The target is an SCP2 domain-containing protein from an Acidobacteriota bacterium: MNPTAANVQGNADLAFPSFSKRAARRMIQRAFVLAGRDRNVRQHTRSARIATLWVLEDWEFDWTVILDRGRVSIERRPVKRPDLTLTWPSAAGFFRLIEAGGDAEAEIKREGDPAAWAKARPLLHAFCTCLRQVLADPVDENGVSLV

The starting binder is a nanobody, numbered sequentially along its chain: QVQLVESGGGLVQAGGSLRLSCAASGRTSGLLEMGWFRQAQGKEREFVATIISSISLTYYTNSVKGRFTISRDDATNTVYLQMNSLKPEDTAIYYCAAAGRITAFDDGDEAFYDYWGQGTQVTVSS

Predicted starting complex, target first:
């Protein structure tokens, strides 16, 4: 928990996050694409062949990410039996943690194969770094707003 | 289900320009990524460019960066490839491709694209 997050967000703390679920999905998707292009992620996930489910529980908001021998994709369809499920209980808590540069693992519930977690962990860290950058400046390569 | 039709190919002199079009029809609401591949005679099909319009992100193979521009008109479900400063090495059949997924890599694996067009020939003469 970060008690200063409420004070830092003073102008909009009752409206946090200030963006819609649609905007959040766009920013998350962009962060995953940037993270999947990261050479360190590709190197450390080269042996991975796993399906992962990422969940913001209070929003009932999820997305599926496939790691396939260093290649990352975001699938439109959910998988029946993911190798790993990563759940955050609160979307607001999740985004505050990311914006503050906190430990993304701090509030996560992990379900699934410990070997799958070990393989997915580099992607999580790269994704959090990329999402922080996207949240700080939510524009595309042409400067058009993602929100 | 989804049909992709390319147009705009032809013969052009080196240094010239062409604009390729790919019209998508059918159940296009599930398409998340569209792009272009090319195949020169006697070679493997290779990635050229892709666009994920929902997050306004584009990728290009290195040999076309700065010369080719991919764009998409969501209202008409049409993807374009503007090809400038064309070289004889750009001679190939150009294929439009589309996927019901977002790929987060820039090495263009055609296995991740579900739908393909028939191709359009581009010939660049010296």
């Amino acid at each position: 928990m970060n008690p200063t997050a409420a004070n830092v967000q003073g102008n909009a703390d009752l409206a946090f996050p200030s963006f819609s679920k649609r905007a959040a999905r766009r920013m998350i998707q962009r962060a995953f694409v940037l993270a999947g292009r990261d050479r360190n992620v590709r190197q450390h996930t080269r042996s991975a062949r796993i399906a992962t489910l990422w969940v913001l529980e209070d929003w009932e908001f999820d997305w599926t990410v496939i790691l396939d021998r260093g290649r990352v994709s975001i699938e439109r369809r959910p998988v029946k039996r993911p190798d790993l499920t990563l759940t955050w209980p609160s979307a607001a808590g999740f985004f505050r943690l990311i914006e503050a540069g906190g430990d993304a693992e701090a509030e996560i519930k992990r379900e699934g194969d410990p070997a799958a977690w070990a393989k997915a962990r580099p992607l999580l860290h790269a994704f959090c770094t990329c999402l922080r950058q996207v949240l700080a400046d939510p524009v595309d390569e042409n400067g058009v707003s993602l929100v | 289900q989804v049909q992709l039709v390319e147009s705009g190919g032809g013969l052009v002199q080196a240094g010239g320009s062409l604009r390729l079009s790919c019209a998508a029809s059918g159940r296009t609401s599930g398409l998340l990524e569209m792009g272009w591949f090319r195949q020169a005679q006697g070679k493997e099909r290779e990635f050229v460019a892709t666009i994920i319009s929902s997050i306004s992100l584009t990728y290009y193979t290195n040999s076309v960066k700065g010369r080719f521009t991919i764009s998409r008109d969501d209202a008409t479900n049409t993807v374009y490839l503007q090809m400038n400063s064309l070289k004889p090495e750009d001679t190939a059949i150009y294929y439009c491709a589309a996927a019901g997924r977002i790929t987060a890599f820039d090495d263009g694996d055609e296995a991740f694209y579900d739908y393909w067009g028939q191709g359009t020939q581009v010939t660049v003469s010296s």

Every structure and binding effect here is computed rather than measured.

Problem: Identify the impact of R101S on this binder's binding strength.

Solution: Predicted strength falls sharply. In CDR3, R101 lies against the target's E75 and forms a salt bridge with it, which short, uncharged serine cannot replace. The mutant has no reliable modelled pose, and the starting design remains the running best.

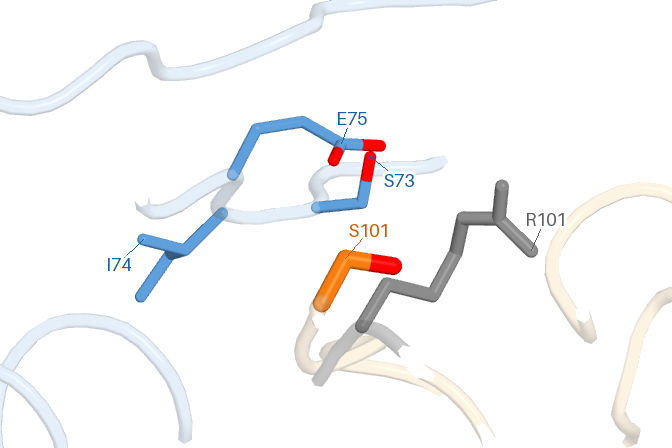
R101S near the target's S73, I74 and E75, with the old side chain gray, the new one orange and target residues blue. Throughout, dashed lines are the polar contacts of just the one model drawn; the discussion ignores those that don't recur across predictions.

Problem: True or false: D109W strengthens binding.

Solution: False; predicted binding gets much weaker. D109 in CDR3 pairs with the target's R71. Tryptophan removes the charge and adds bulk, either of which could explain the uncertain pose. D109 stays.

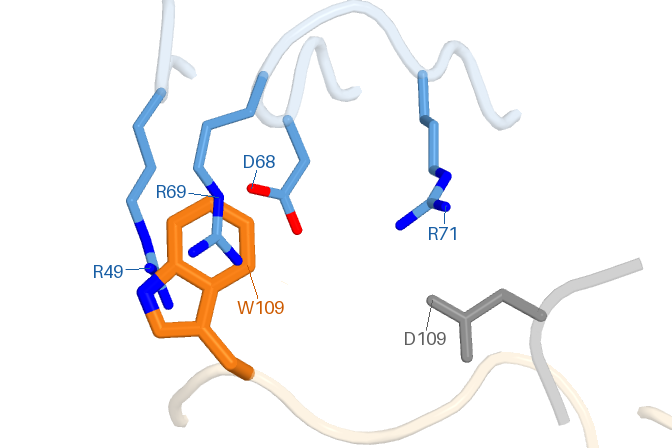
D109W overlaid on the earlier pose, near the target's D68, R69 and R71.

Problem: What does S54N do to affinity?

Solution: Reduces it, in the prediction. S54 in CDR2 hydrogen-bonds to the target's R26 through backbone, which asparagine could also do, so the contacts do not explain the loss. The mutant cannot be placed reliably and is dropped.

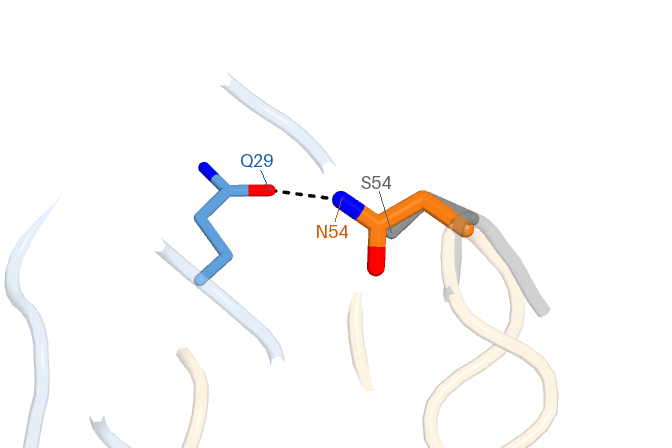
S54N near the target's Q29.

Problem: What is the effect of S56I/Y59G/I102L/D106E?

Solution: Negative, and strongly so as modelled. Beforehand, CDR2's S56 hydrogen-bonds to the target's D140 and Y59 rests on its R37, while CDR3's I102 contacts its Q29 and I74, and D106 pairs with its R42. The mutant has no dependable pose, and no single swap can be blamed. None is kept.

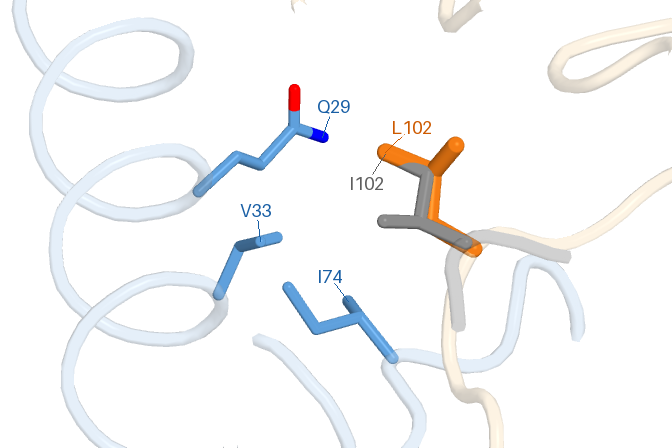
The I102L swap overlaid on the earlier pose, near the target's Q29, V33 and I74.

Problem: Does G100E strengthen, weaken or preserve binding?

Solution: Strengthens it greatly, by this estimate. G100 in CDR3 only grazes the target's R76. Glutamate lies against that residue, makes a backbone-to-backbone hydrogen bond with it, and forms salt bridges to both R76 and R77. An acid appears well suited to this basic loop, and the mutant becomes the running best.

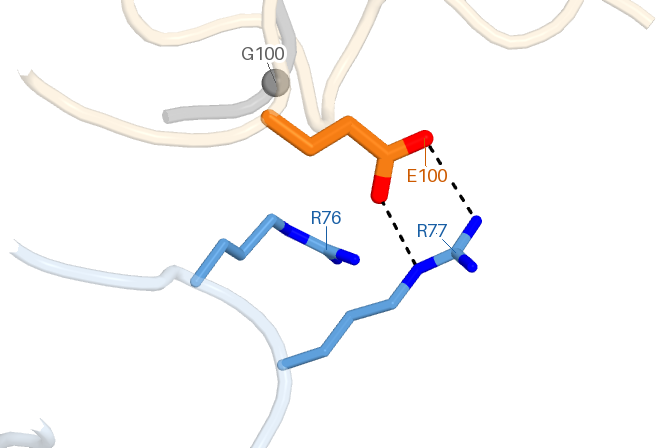
G100E near the target's R76 and R77.

Problem: Identify the impact of E100L.

Solution: Computed binding strength decreases. Leucine loses both salt bridges and the backbone bond, merely brushing the target's E75 and R76. Similar bulk seems no substitute for charge, so E100 stays.

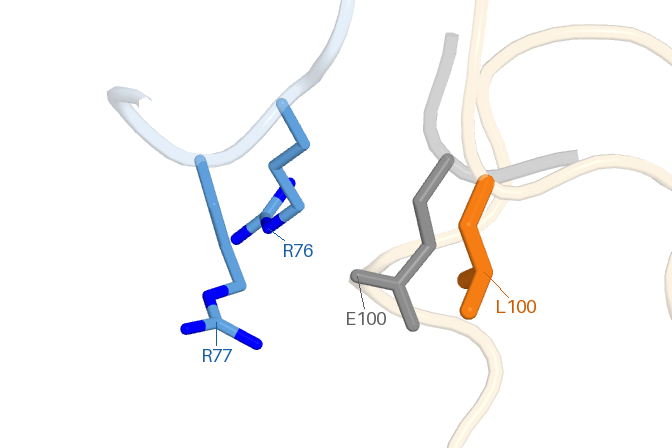
E100L near the target's R76 and R77.

Problem: True or false: F112Y strengthens binding.

Solution: True, predicted binding improves. F112 in CDR3 rests on the target's R71. Tyrosine keeps that contact, also meets the target's S73 and hydrogen-bonds to its D68. The added hydroxyl probably explains the gain, and F112Y joins G100E in the running best.

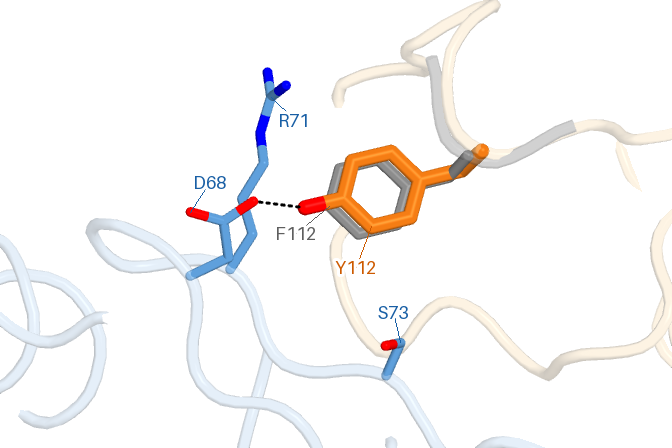
F112Y near the target's D68, R71 and S73.

Problem: What does D106E alone do to affinity?

Solution: Leaves it about the same, as modelled. In the running best, D106 only skims the target's R37 and R42; the longer glutamate settles against R37. Other contacts shift both ways: the binder's I55 gains a backbone bond to the target's R30, for example, while its S54 and I102 lose hold of the target's Q29. The swap is not adopted.

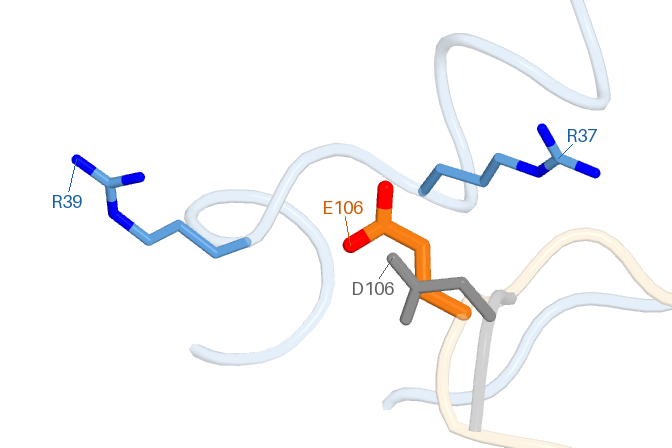
D106E near the target's R37 and R39.

Problem: What is the effect of R27D?

Solution: Neutral, by prediction. Neither residue at this CDR1 position contacts the target consistently, which probably explains why reversing the charge matters little, although a few contacts elsewhere slip. R27 stays.

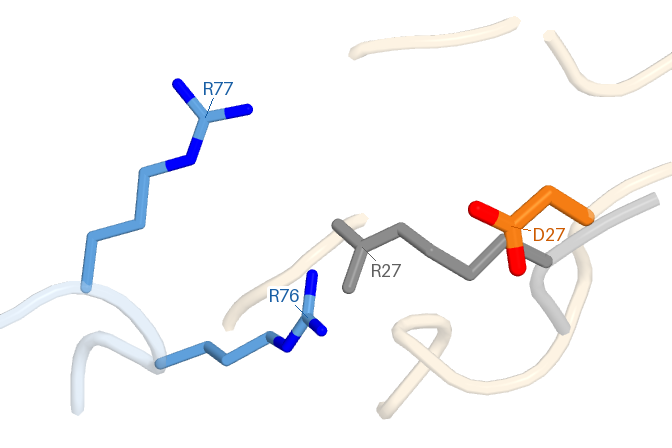
R27D shown with the target's R76 and R77.

Problem: Does I102M strengthen, weaken or preserve binding?

Solution: Preserves it, by this estimate. Methionine retains isoleucine's contacts with the target's Q29 and I74, including the backbone bond to I74, and also reaches V33. Nearby, CDR2 gains some contacts and loses others. Either hydrophobic side chain seems to fit, and I102 stays.

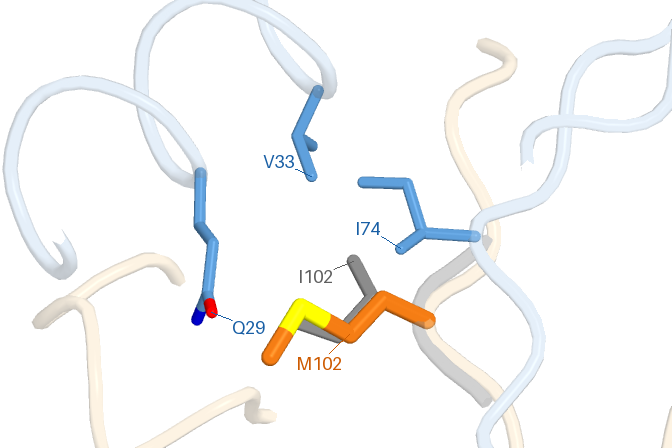
I102M near the target's Q29, V33 and I74.

Problem: Identify the impact of T58K.

Solution: Predicted binding strength is essentially unaffected. T58 in CDR2 hydrogen-bonds to the target's E141 through both side chain and backbone. Lysine keeps only the backbone bond and, despite its opposite charge, forms no salt bridge with E141. The running best is unchanged.

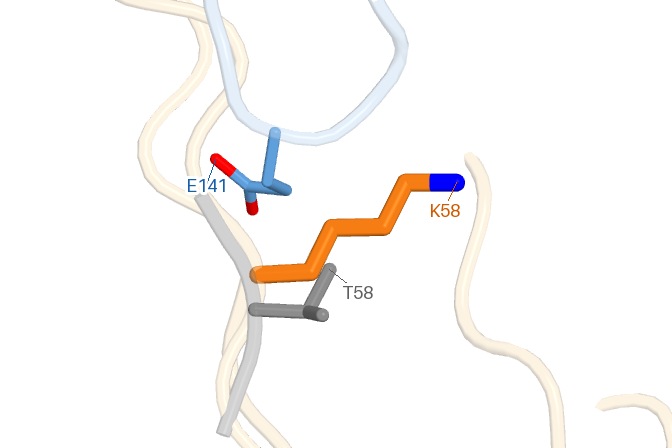
T58K near the target's E141.

Problem: True or false: the reversion E100G strengthens binding.

Solution: False; modelled binding gets weaker. Glycine keeps the backbone bond to the target's R76 but gives up the packing and the salt bridges to R76 and R77. Together with the leucine mutant, this suggests the acidic side chain supplies the benefit. E100 is retained.

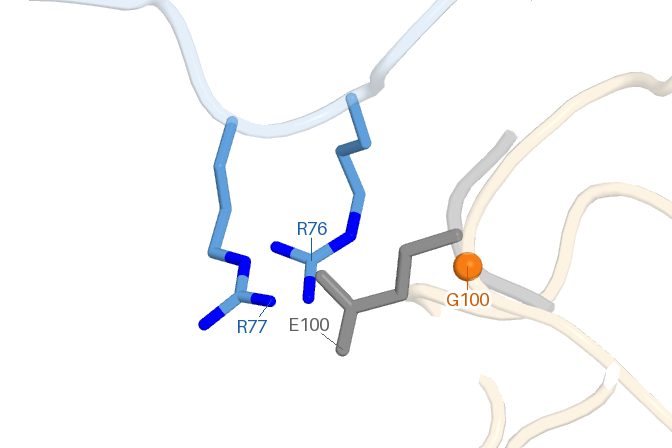
E100G near the target's R76 and R77.

Problem: What does I102S do to affinity?

Solution: Reduces it sharply, in the prediction. Small, polar serine replaces the side chain lying against the target's Q29 and I74, and no trustworthy pose emerges. Since methionine is tolerated, the site probably needs hydrophobic bulk. I102 stays.

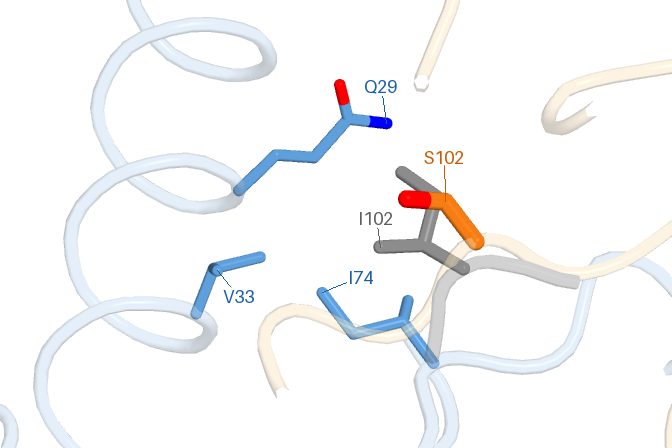
I102S overlaid on the earlier pose, near the target's Q29, V33 and I74.

Problem: What is the effect of T103L?

Solution: Negative, as computed. T103 in CDR3 lightly touches the target's V33 and V72; leucine is just as marginal, by V72 and S73. The binder's Y112 also loses its packing against S73, so the larger side chain may disturb the loop. The swap is discarded.

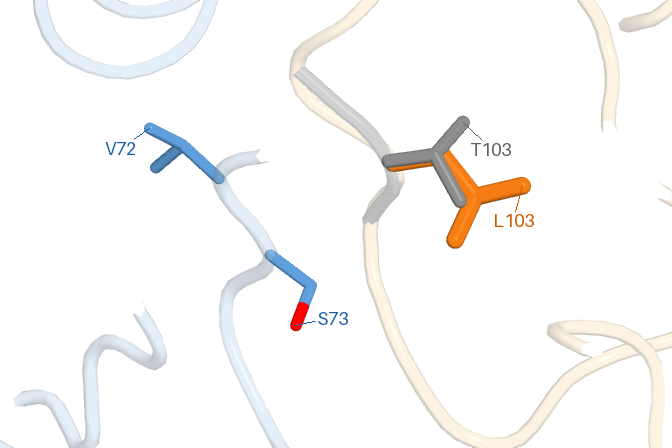
T103L near the target's V72 and S73.

Problem: Does G30T/L57F/Y59D/D106E strengthen, weaken or preserve binding?

Solution: Strengthens it, by this estimate. In CDR1, T30 rests against the target's R76, which glycine hardly reached. In CDR2, F57 covers the target's V33 and R37 as leucine did, while D59 keeps tyrosine's contact with R37 and adds a salt bridge. E106, like D106, stays peripheral. Among other shifts, the binder's F105 gains a backbone bond to R37 and its D107 loses a salt bridge to the target's R42.

The new charge pair at R37 is a plausible contributor, but only D106E has been tried alone, with little effect, so the credit cannot be assigned. All four swaps enter the running best.

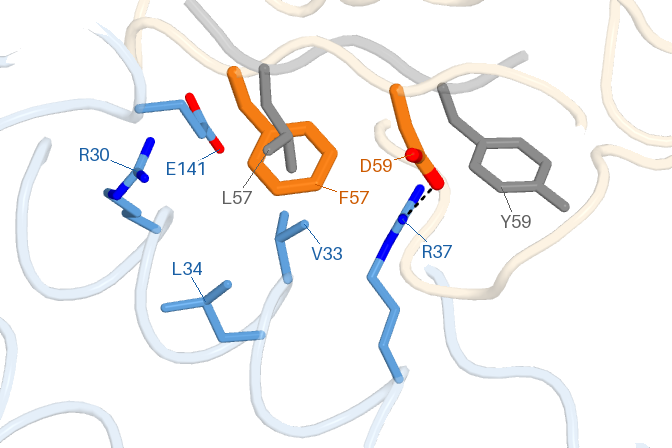
L57F and Y59D near the target's R30, V33, L34, R37 and E141.

Problem: Identify the impact of I52V.

Solution: Predicted binding strength is about the same. I52 in CDR2 just reaches the target's V33, and the shorter valine makes no lasting contact, so there seems little to lose. I52 stays.

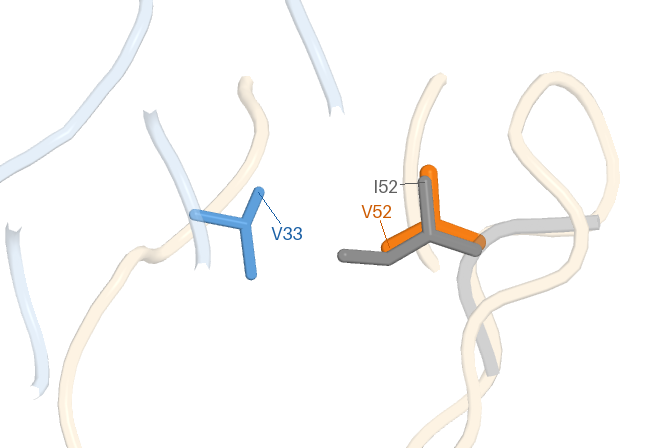
I52V near the target's V33.

The overall best design carries G30T/L57F/Y59D/G100E/D106E/F112Y, with a confidently modelled interface and far better predicted binding than the start: QVQLVESGGGLVQAGGSLRLSCAASGRTSTLLEMGWFRQAQGKEREFVATIISSISFTDYTNSVKGRFTISRDDATNTVYLQMNSLKPEDTAIYYCAAAERITAFEDGDEAYYDYWGQGTQVTVSS

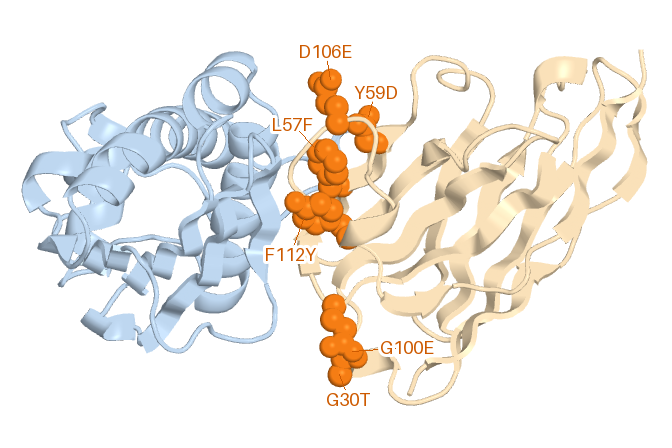
The final complex, with the target pale blue, the binder pale orange and side chains that differ from the start as orange spheres.

For this arginine-rich site, the predictions favor matched charges around a hydrophobic center. CDR3 makes backbone bonds along the target's V72, I74 and R76. It is best served by glutamate at 100 for the target's R76 and R77, arginine at 101 for E75, and aspartate at 109 for R71. Position 102 prefers isoleucine or methionine against the target's I74, and 112 prefers tyrosine beside R71 and S73.

On the target's helix, the binder's I55, F57 and A104 cover V33, and its D59 pairs with R37. F57, D59 and the binder's T30 are supported only as part of a group. Binder positions 27, 52, 58 and 106 tolerate the swaps tried. The predictions argue against removing the charges at 100, 101 or 109, and against serine at 102, asparagine at 54 or leucine at 103.